Student: The target is a PepSY domain-containing protein from a Nitrososphaeria archaeon.

Target sequence: MIRVEEPKISNWIDARKLAEKEVEKRLNGKIKDSWVDSIWLAPYSEGSKWIVKLKVVVSKGLSGKKGYSVYVKLDPLTGEVEDFQSSEQVG

Starting minibinder: SIREKFEEFLRLVEKVKDTKEYKRNKPMFNKQEAFMESAVKNGDSSEETMRKARQSIEMLKALL

Folding the sequences together gives this model.
Amino acid sequence: MIRVEEPKISNWIDARKLAEKEVEKRLNGKIKDSWVDSIWLAPYSEGSKWIVKLKVVVSKGLSGKKGYSVYVKLDPLTGEVEDFQSSEQVG
Amino acid sequence: SIREKFEEFLRLVEKVKDTKEYKRNKPMFNKQEAFMESAVKNGDSSEETMRKARQSIEMLKALL
Repeated sequence: MIRVEEPKISNWIDARKLAEKEVEKRLNGKIKDSWVDSIWLAPYSEGSKWIVKLKVVVSKGLSGKKGYSVYVKLDPLTGEVEDFQSSEQVG
Repeated sequence: SIREKFEEFLRLVEKVKDTKEYKRNKPMFNKQEAFMESAVKNGDSSEETMRKARQSIEMLKALL
């Protein structure tokens, strides 16, 4: 029996999709627009994690839409979100 | 060389520039292009620069 380990996140498109899903979960809203600032697979010396930086517009129900700058760190093998940071954009 | 990577990057952009996914991510790809253009101008073919260039190329290839 031969087992082949396949990473959950194999490319940047998958990383973006998972990051956007996490944004909607963490910010309790639906993404209305998103722009990628950068997506980067960090080098092996830093643990080979996907780093996704986005700007998003999220619908927040009664408050209307809000813009955020978002940072998401993802484990490529498991798809686990290892870090999530957001800041509401003003202006 | 970094010049070869920059030329490959530009060829890939021409193949994907009209796609929705490229347009949705254009600011990121513009930054990658500027980075490589600067690296070519400065003669920067360091290991870190080449790694970033290769990764940028792989990102465009995923849109093919």

All structures and changes in binding here are predictions, not measurements.

What does the binder edit R51W do?

Tutor: Predicted affinity stays about the same. In helix 3, R51 lies against the target's W40 and P43. Tryptophan keeps P43 but trades W40 for L41 and A42, perhaps an even exchange. The edit is not kept.

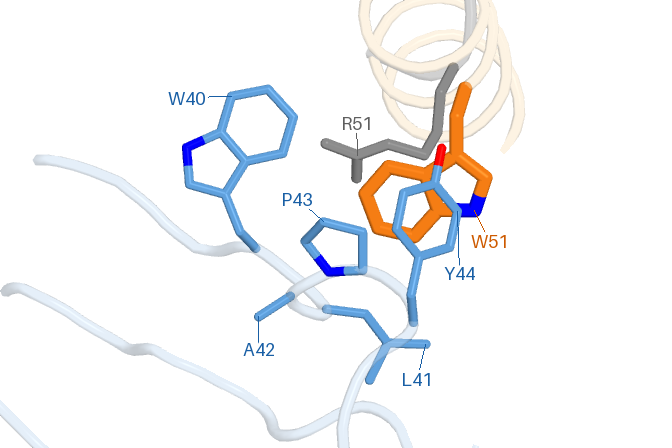
R51W beside target W40, L41, A42, P43 and Y44, with the old side chain gray, the new one orange and target residues blue. In every panel, a dashed line is a polar contact in that particular model; only those that persist from model to model count as bonds in the text.

Student: And R51H?

Tutor: Again, little change in affinity is expected. Histidine touches the target's W40 but not P43, suggesting that the P43 contact is dispensable. The starting design stays.

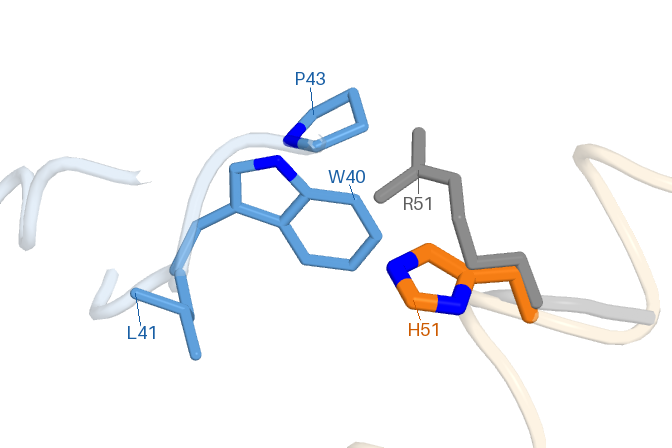
R51H with target W40, L41 and P43.

Student: What about Q55R with L63M, both in helix 3?

Tutor: This variant is less likely to bind, by the model. Q55 hydrogen-bonds to the backbone of the target's L41, while L63 rests against target W12 and I13. The variant cannot be placed reliably, so its contacts are unknown. Arginine may be too long for that bond, but either edit could be responsible.

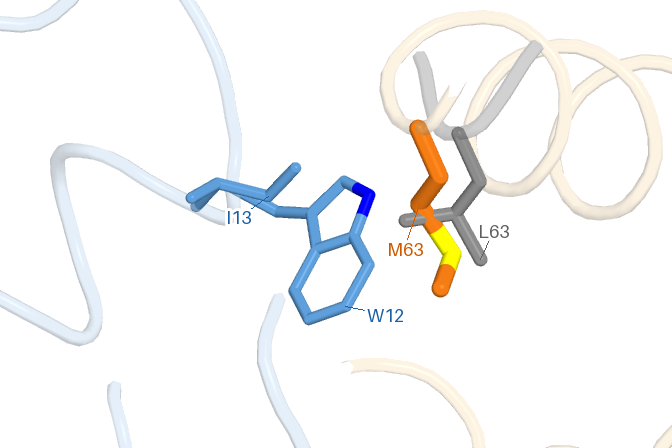
L63M with target W12 and I13.

Student: How does R51Q with Q55E fare?

Tutor: Predicted affinity decreases, and the binding arrangement becomes uncertain. Unlike glutamine, a charged glutamate side chain cannot donate a hydrogen bond, which might break the link to the target's L41 backbone. However, R51, which meets target W40 and P43, changes too, so neither edit is isolated.

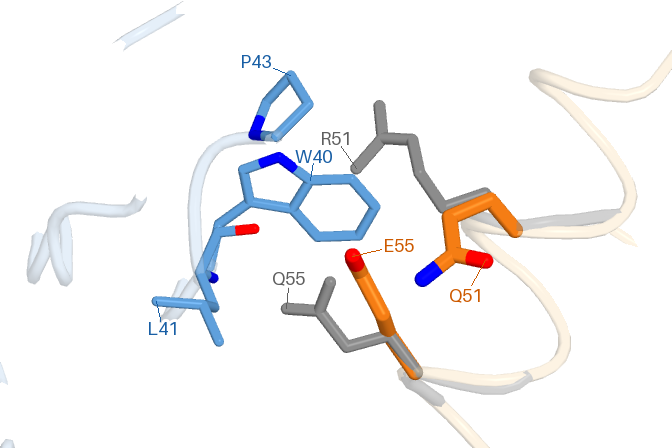
R51Q and Q55E laid onto the earlier design's pose, with target W40, L41 and P43.

Student: And R24E with R51Y?

Tutor: Predicted binding is roughly level, so neither is kept. In helix 2, R24 forms a salt bridge with the target's E20 but sits near its positively charged R16. Glutamate holds no lasting contact there. Y51 retains target W40 and P43 and adds a hydrogen bond to the L41 backbone. A loss and a gain may cancel.

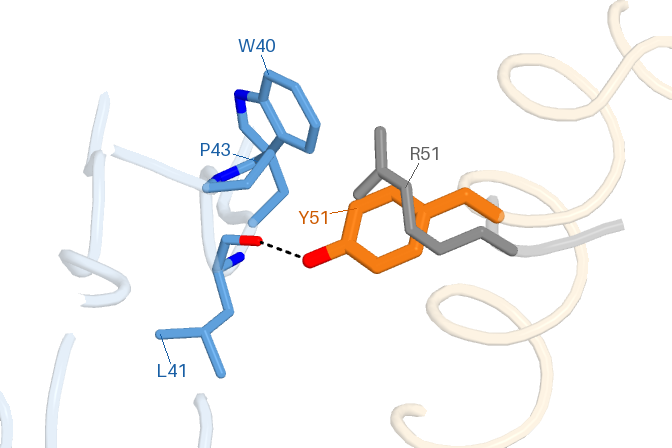
R51Y with target W40, L41 and P43.

Student: What happens with N25L?

Tutor: It is expected to reduce affinity. N25, in helix 2, nestles against the target's W12 and V36 and hydrogen-bonds to its R16. The variant has no dependable placement, but leucine's side chain cannot form that bond, so this spot probably needs a polar group.

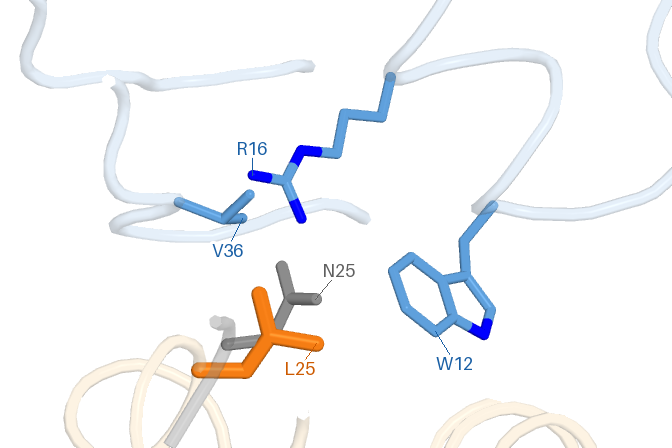
N25L with target W12, R16 and V36.

Student: What about Q32Y with E37A?

Tutor: There is a large predicted gain, making this the best design so far. Neither original helix 2 residue steadily touches the target, nor does A37. Y32, however, hydrogen-bonds to the backbone of target I39 and leans against W40, which the binder's R51 no longer touches. Tyrosine's ring and hydroxyl plausibly explain the gain, though this variant does not separate the edits.

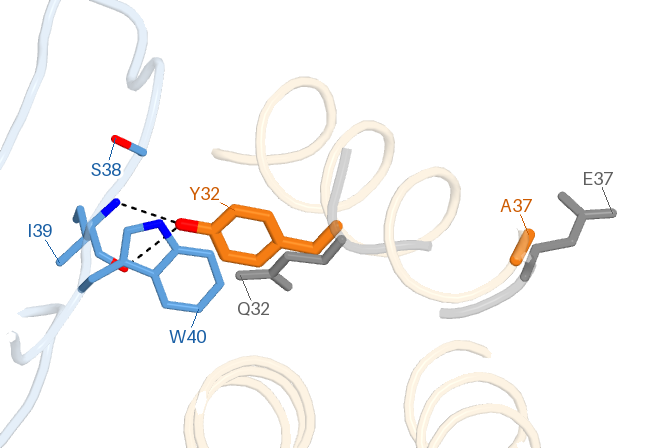
Q32Y and E37A with target S38, I39 and W40.

Student: On that background, what does K31R do?

Tutor: Modelled affinity hardly moves, and lysine stays. In helix 2, K31 already makes a salt bridge and a backbone hydrogen bond with the target's D37. Arginine keeps both, adding packing against D37 and a bond to the target's V36 backbone. Perhaps the shared positive charge is what matters.

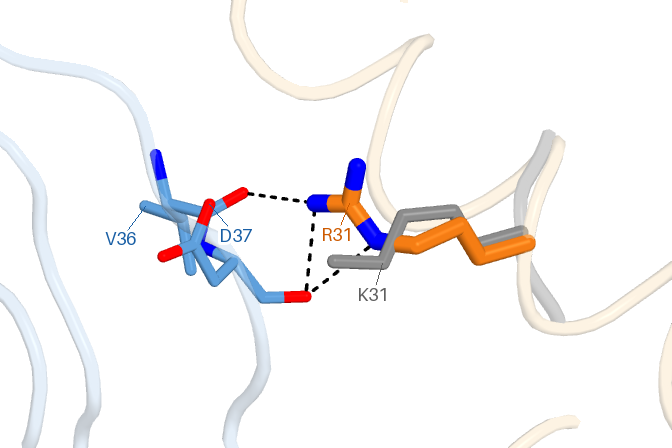
K31R with target V36 and D37.

Student: And Y32S?

Tutor: Predicted affinity decreases sharply, leaving no trustworthy picture of the complex. Serine has a hydroxyl, but is probably too short to reach the target's I39 backbone, and it has no ring to cover W40. This supports an important role for Y32.

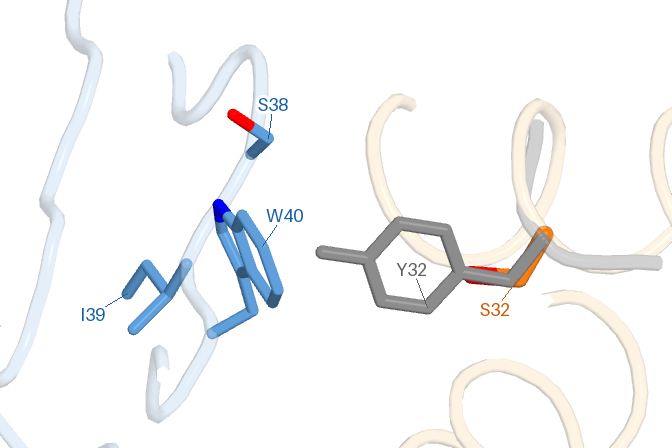
Y32S with target S38, I39 and W40.

Student: How does R24L fare?

Tutor: It brings a predicted loss. Leucine removes the like-charge pairing with the target's R16, but also gives up arginine's packing against that residue and its salt bridge to target E20. Those attractions seem to outweigh the repulsion. The earlier R24E variant also loses the bridge, though R51Y may compensate there.

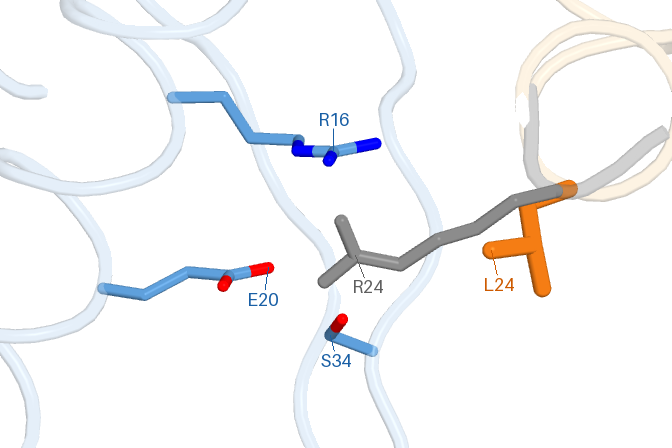
R24L with target R16, E20 and S34.

Student: What about I57V?

Tutor: Predicted affinity increases, and this becomes the best design so far. The edit trims a methyl group from a helix 3 side chain. Neither residue has a persistent contact with the target, so the contacts do not explain the gain.

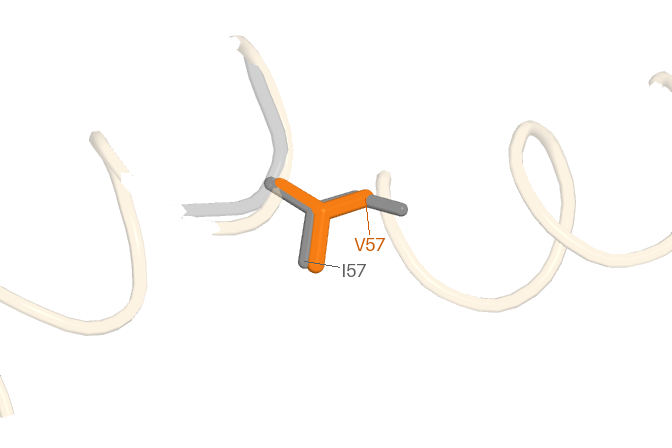
I57V, with no target residue near enough to draw.

Student: And A62V?

Tutor: It is expected to enhance affinity and is carried forward too. Near the end of helix 3, alanine only grazes the target's W12. Valine reaches target N11, W12 and I13, so its extra methyl groups likely fill space against this largely hydrophobic patch.

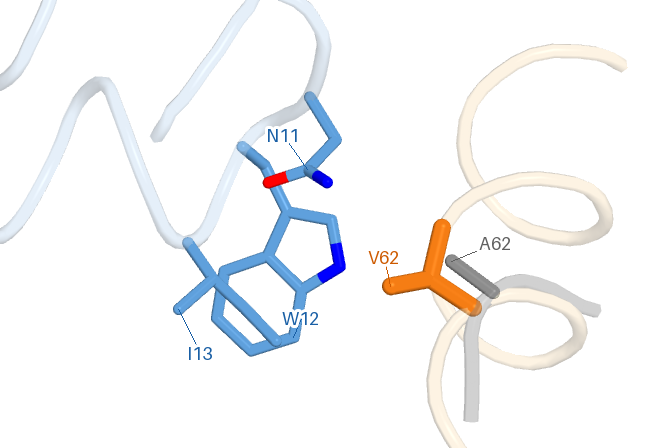
A62V with target N11, W12 and I13.

Student: What does Y32F do?

Tutor: The variant is far less likely to bind, by the model. Phenylalanine still meets the target's W40, but lacks the hydroxyl that bonds to the I39 backbone. Together with Y32S, this suggests that neither ring nor hydroxyl suffices alone: the ring holds the hydroxyl where the target's strand can use it.

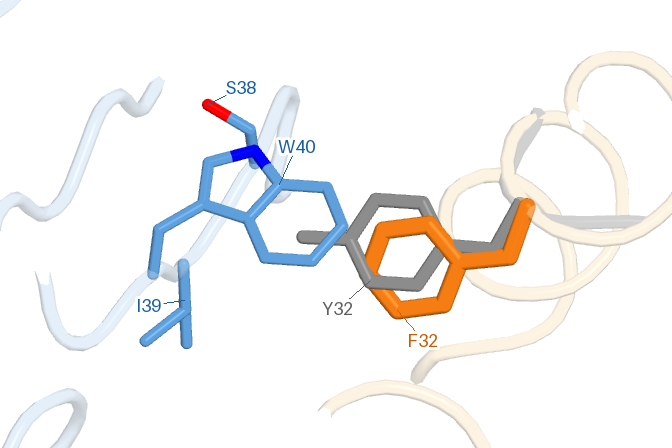
Y32F with target S38, I39 and W40.

Student: How about F29L with K52F?

Tutor: Together they give a predicted loss. F29 in helix 2 touches target W12, and K52 in helix 3 lies along target W40, but neither replacement keeps a stable contact. Elsewhere, binder Y32 loses target W40 and binder V62 loses target I13, while binder M28 and L63 pick up target D37 and I13, respectively. The interface seems to shift, and neither edit can be singled out.

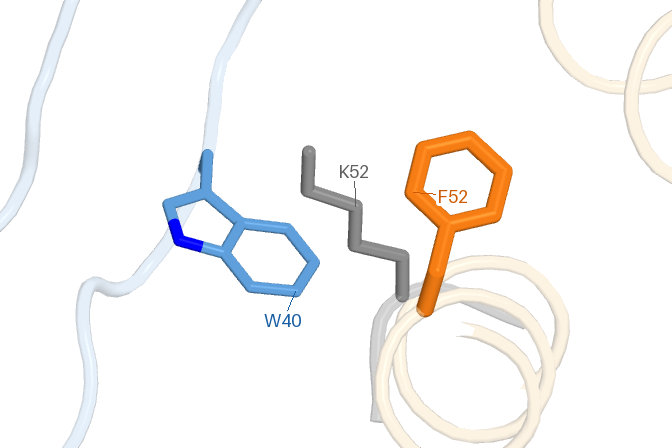
K52F with target W40.

Student: And F29T?

Tutor: It is expected to reduce affinity greatly. Small, polar threonine loses phenylalanine's contact with the target's W12, suggesting that aromatic packing matters here. Threonine also tends to suit helices less well, which could help explain why this loss exceeds that of the variant containing F29L.

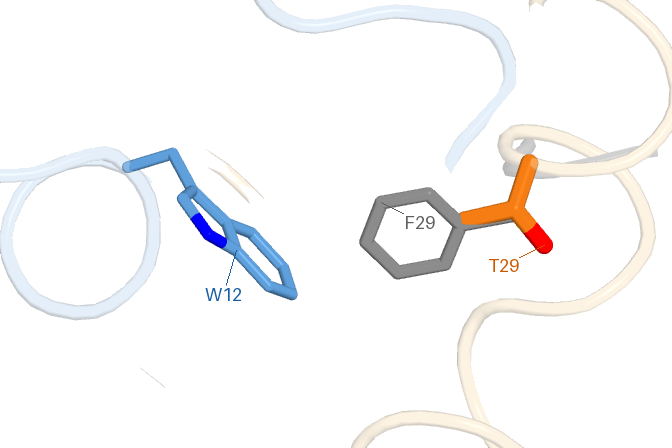
F29T with target W12.

Student: What happens with P27L and V62K?

Tutor: Predicted affinity is essentially unchanged, and neither is kept. In helix 2, leucine touches the target's W35 as proline does. K62 keeps target N11 but loses W12 and I13. Replacing proline might steady the helix and offset that lost packing, or both effects might be small.

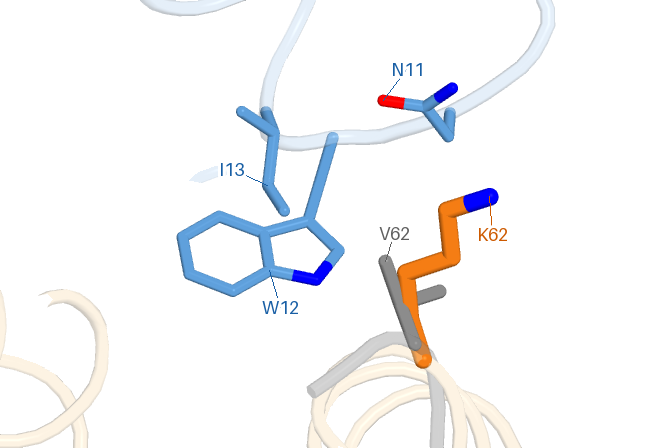
V62K with target N11, W12 and I13.

Student: Which design is best overall?

Tutor: The one carrying Q32Y, E37A, I57V and A62V. Its predicted binding is far better than the starting design's, and its interface is modelled with confidence.

Final sequence: SIREKFEEFLRLVEKVKDTKEYKRNKPMFNKYEAFMASAVKNGDSSEETMRKARQSVEMLKVLL

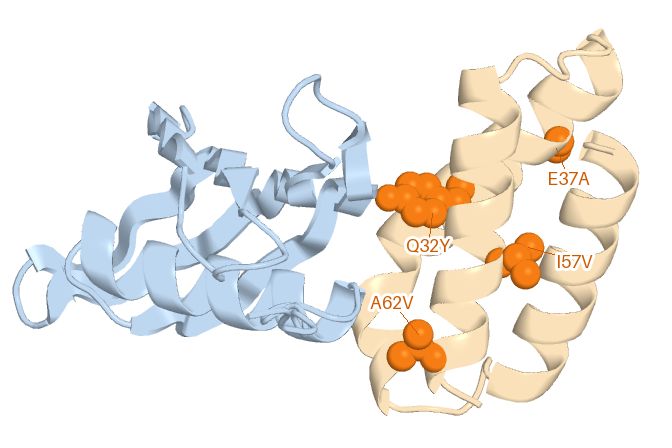
The final complex, with the target pale blue, the binder pale orange and side chains that differ from the start as orange spheres.

Student: So what does this target want from a binder?

Tutor: The predictions favor covering its W12 and W40 while hydrogen-bonding to its strand backbone. On the binder, that means tyrosine at 32 to reach target I39 and W40, and an aromatic F29 against target W12, surrounded by the hydrophobic M28, M59, V62 and L63. Valine is preferred over alanine at 62, and over isoleucine at 57.

Among polar binder residues, they favor N25 bonding to target R16, R24 pairing with target E20, and probably Q55 bonding to the target's L41 backbone. Either lysine or arginine at 31 suits target D37, and position 51 tolerates several side chains. They argue against removing the ring or hydroxyl at 32, shrinking F29, or putting leucine at 24 or 25. Charged residues at 55 also look unfavorable, though that evidence comes only from paired edits.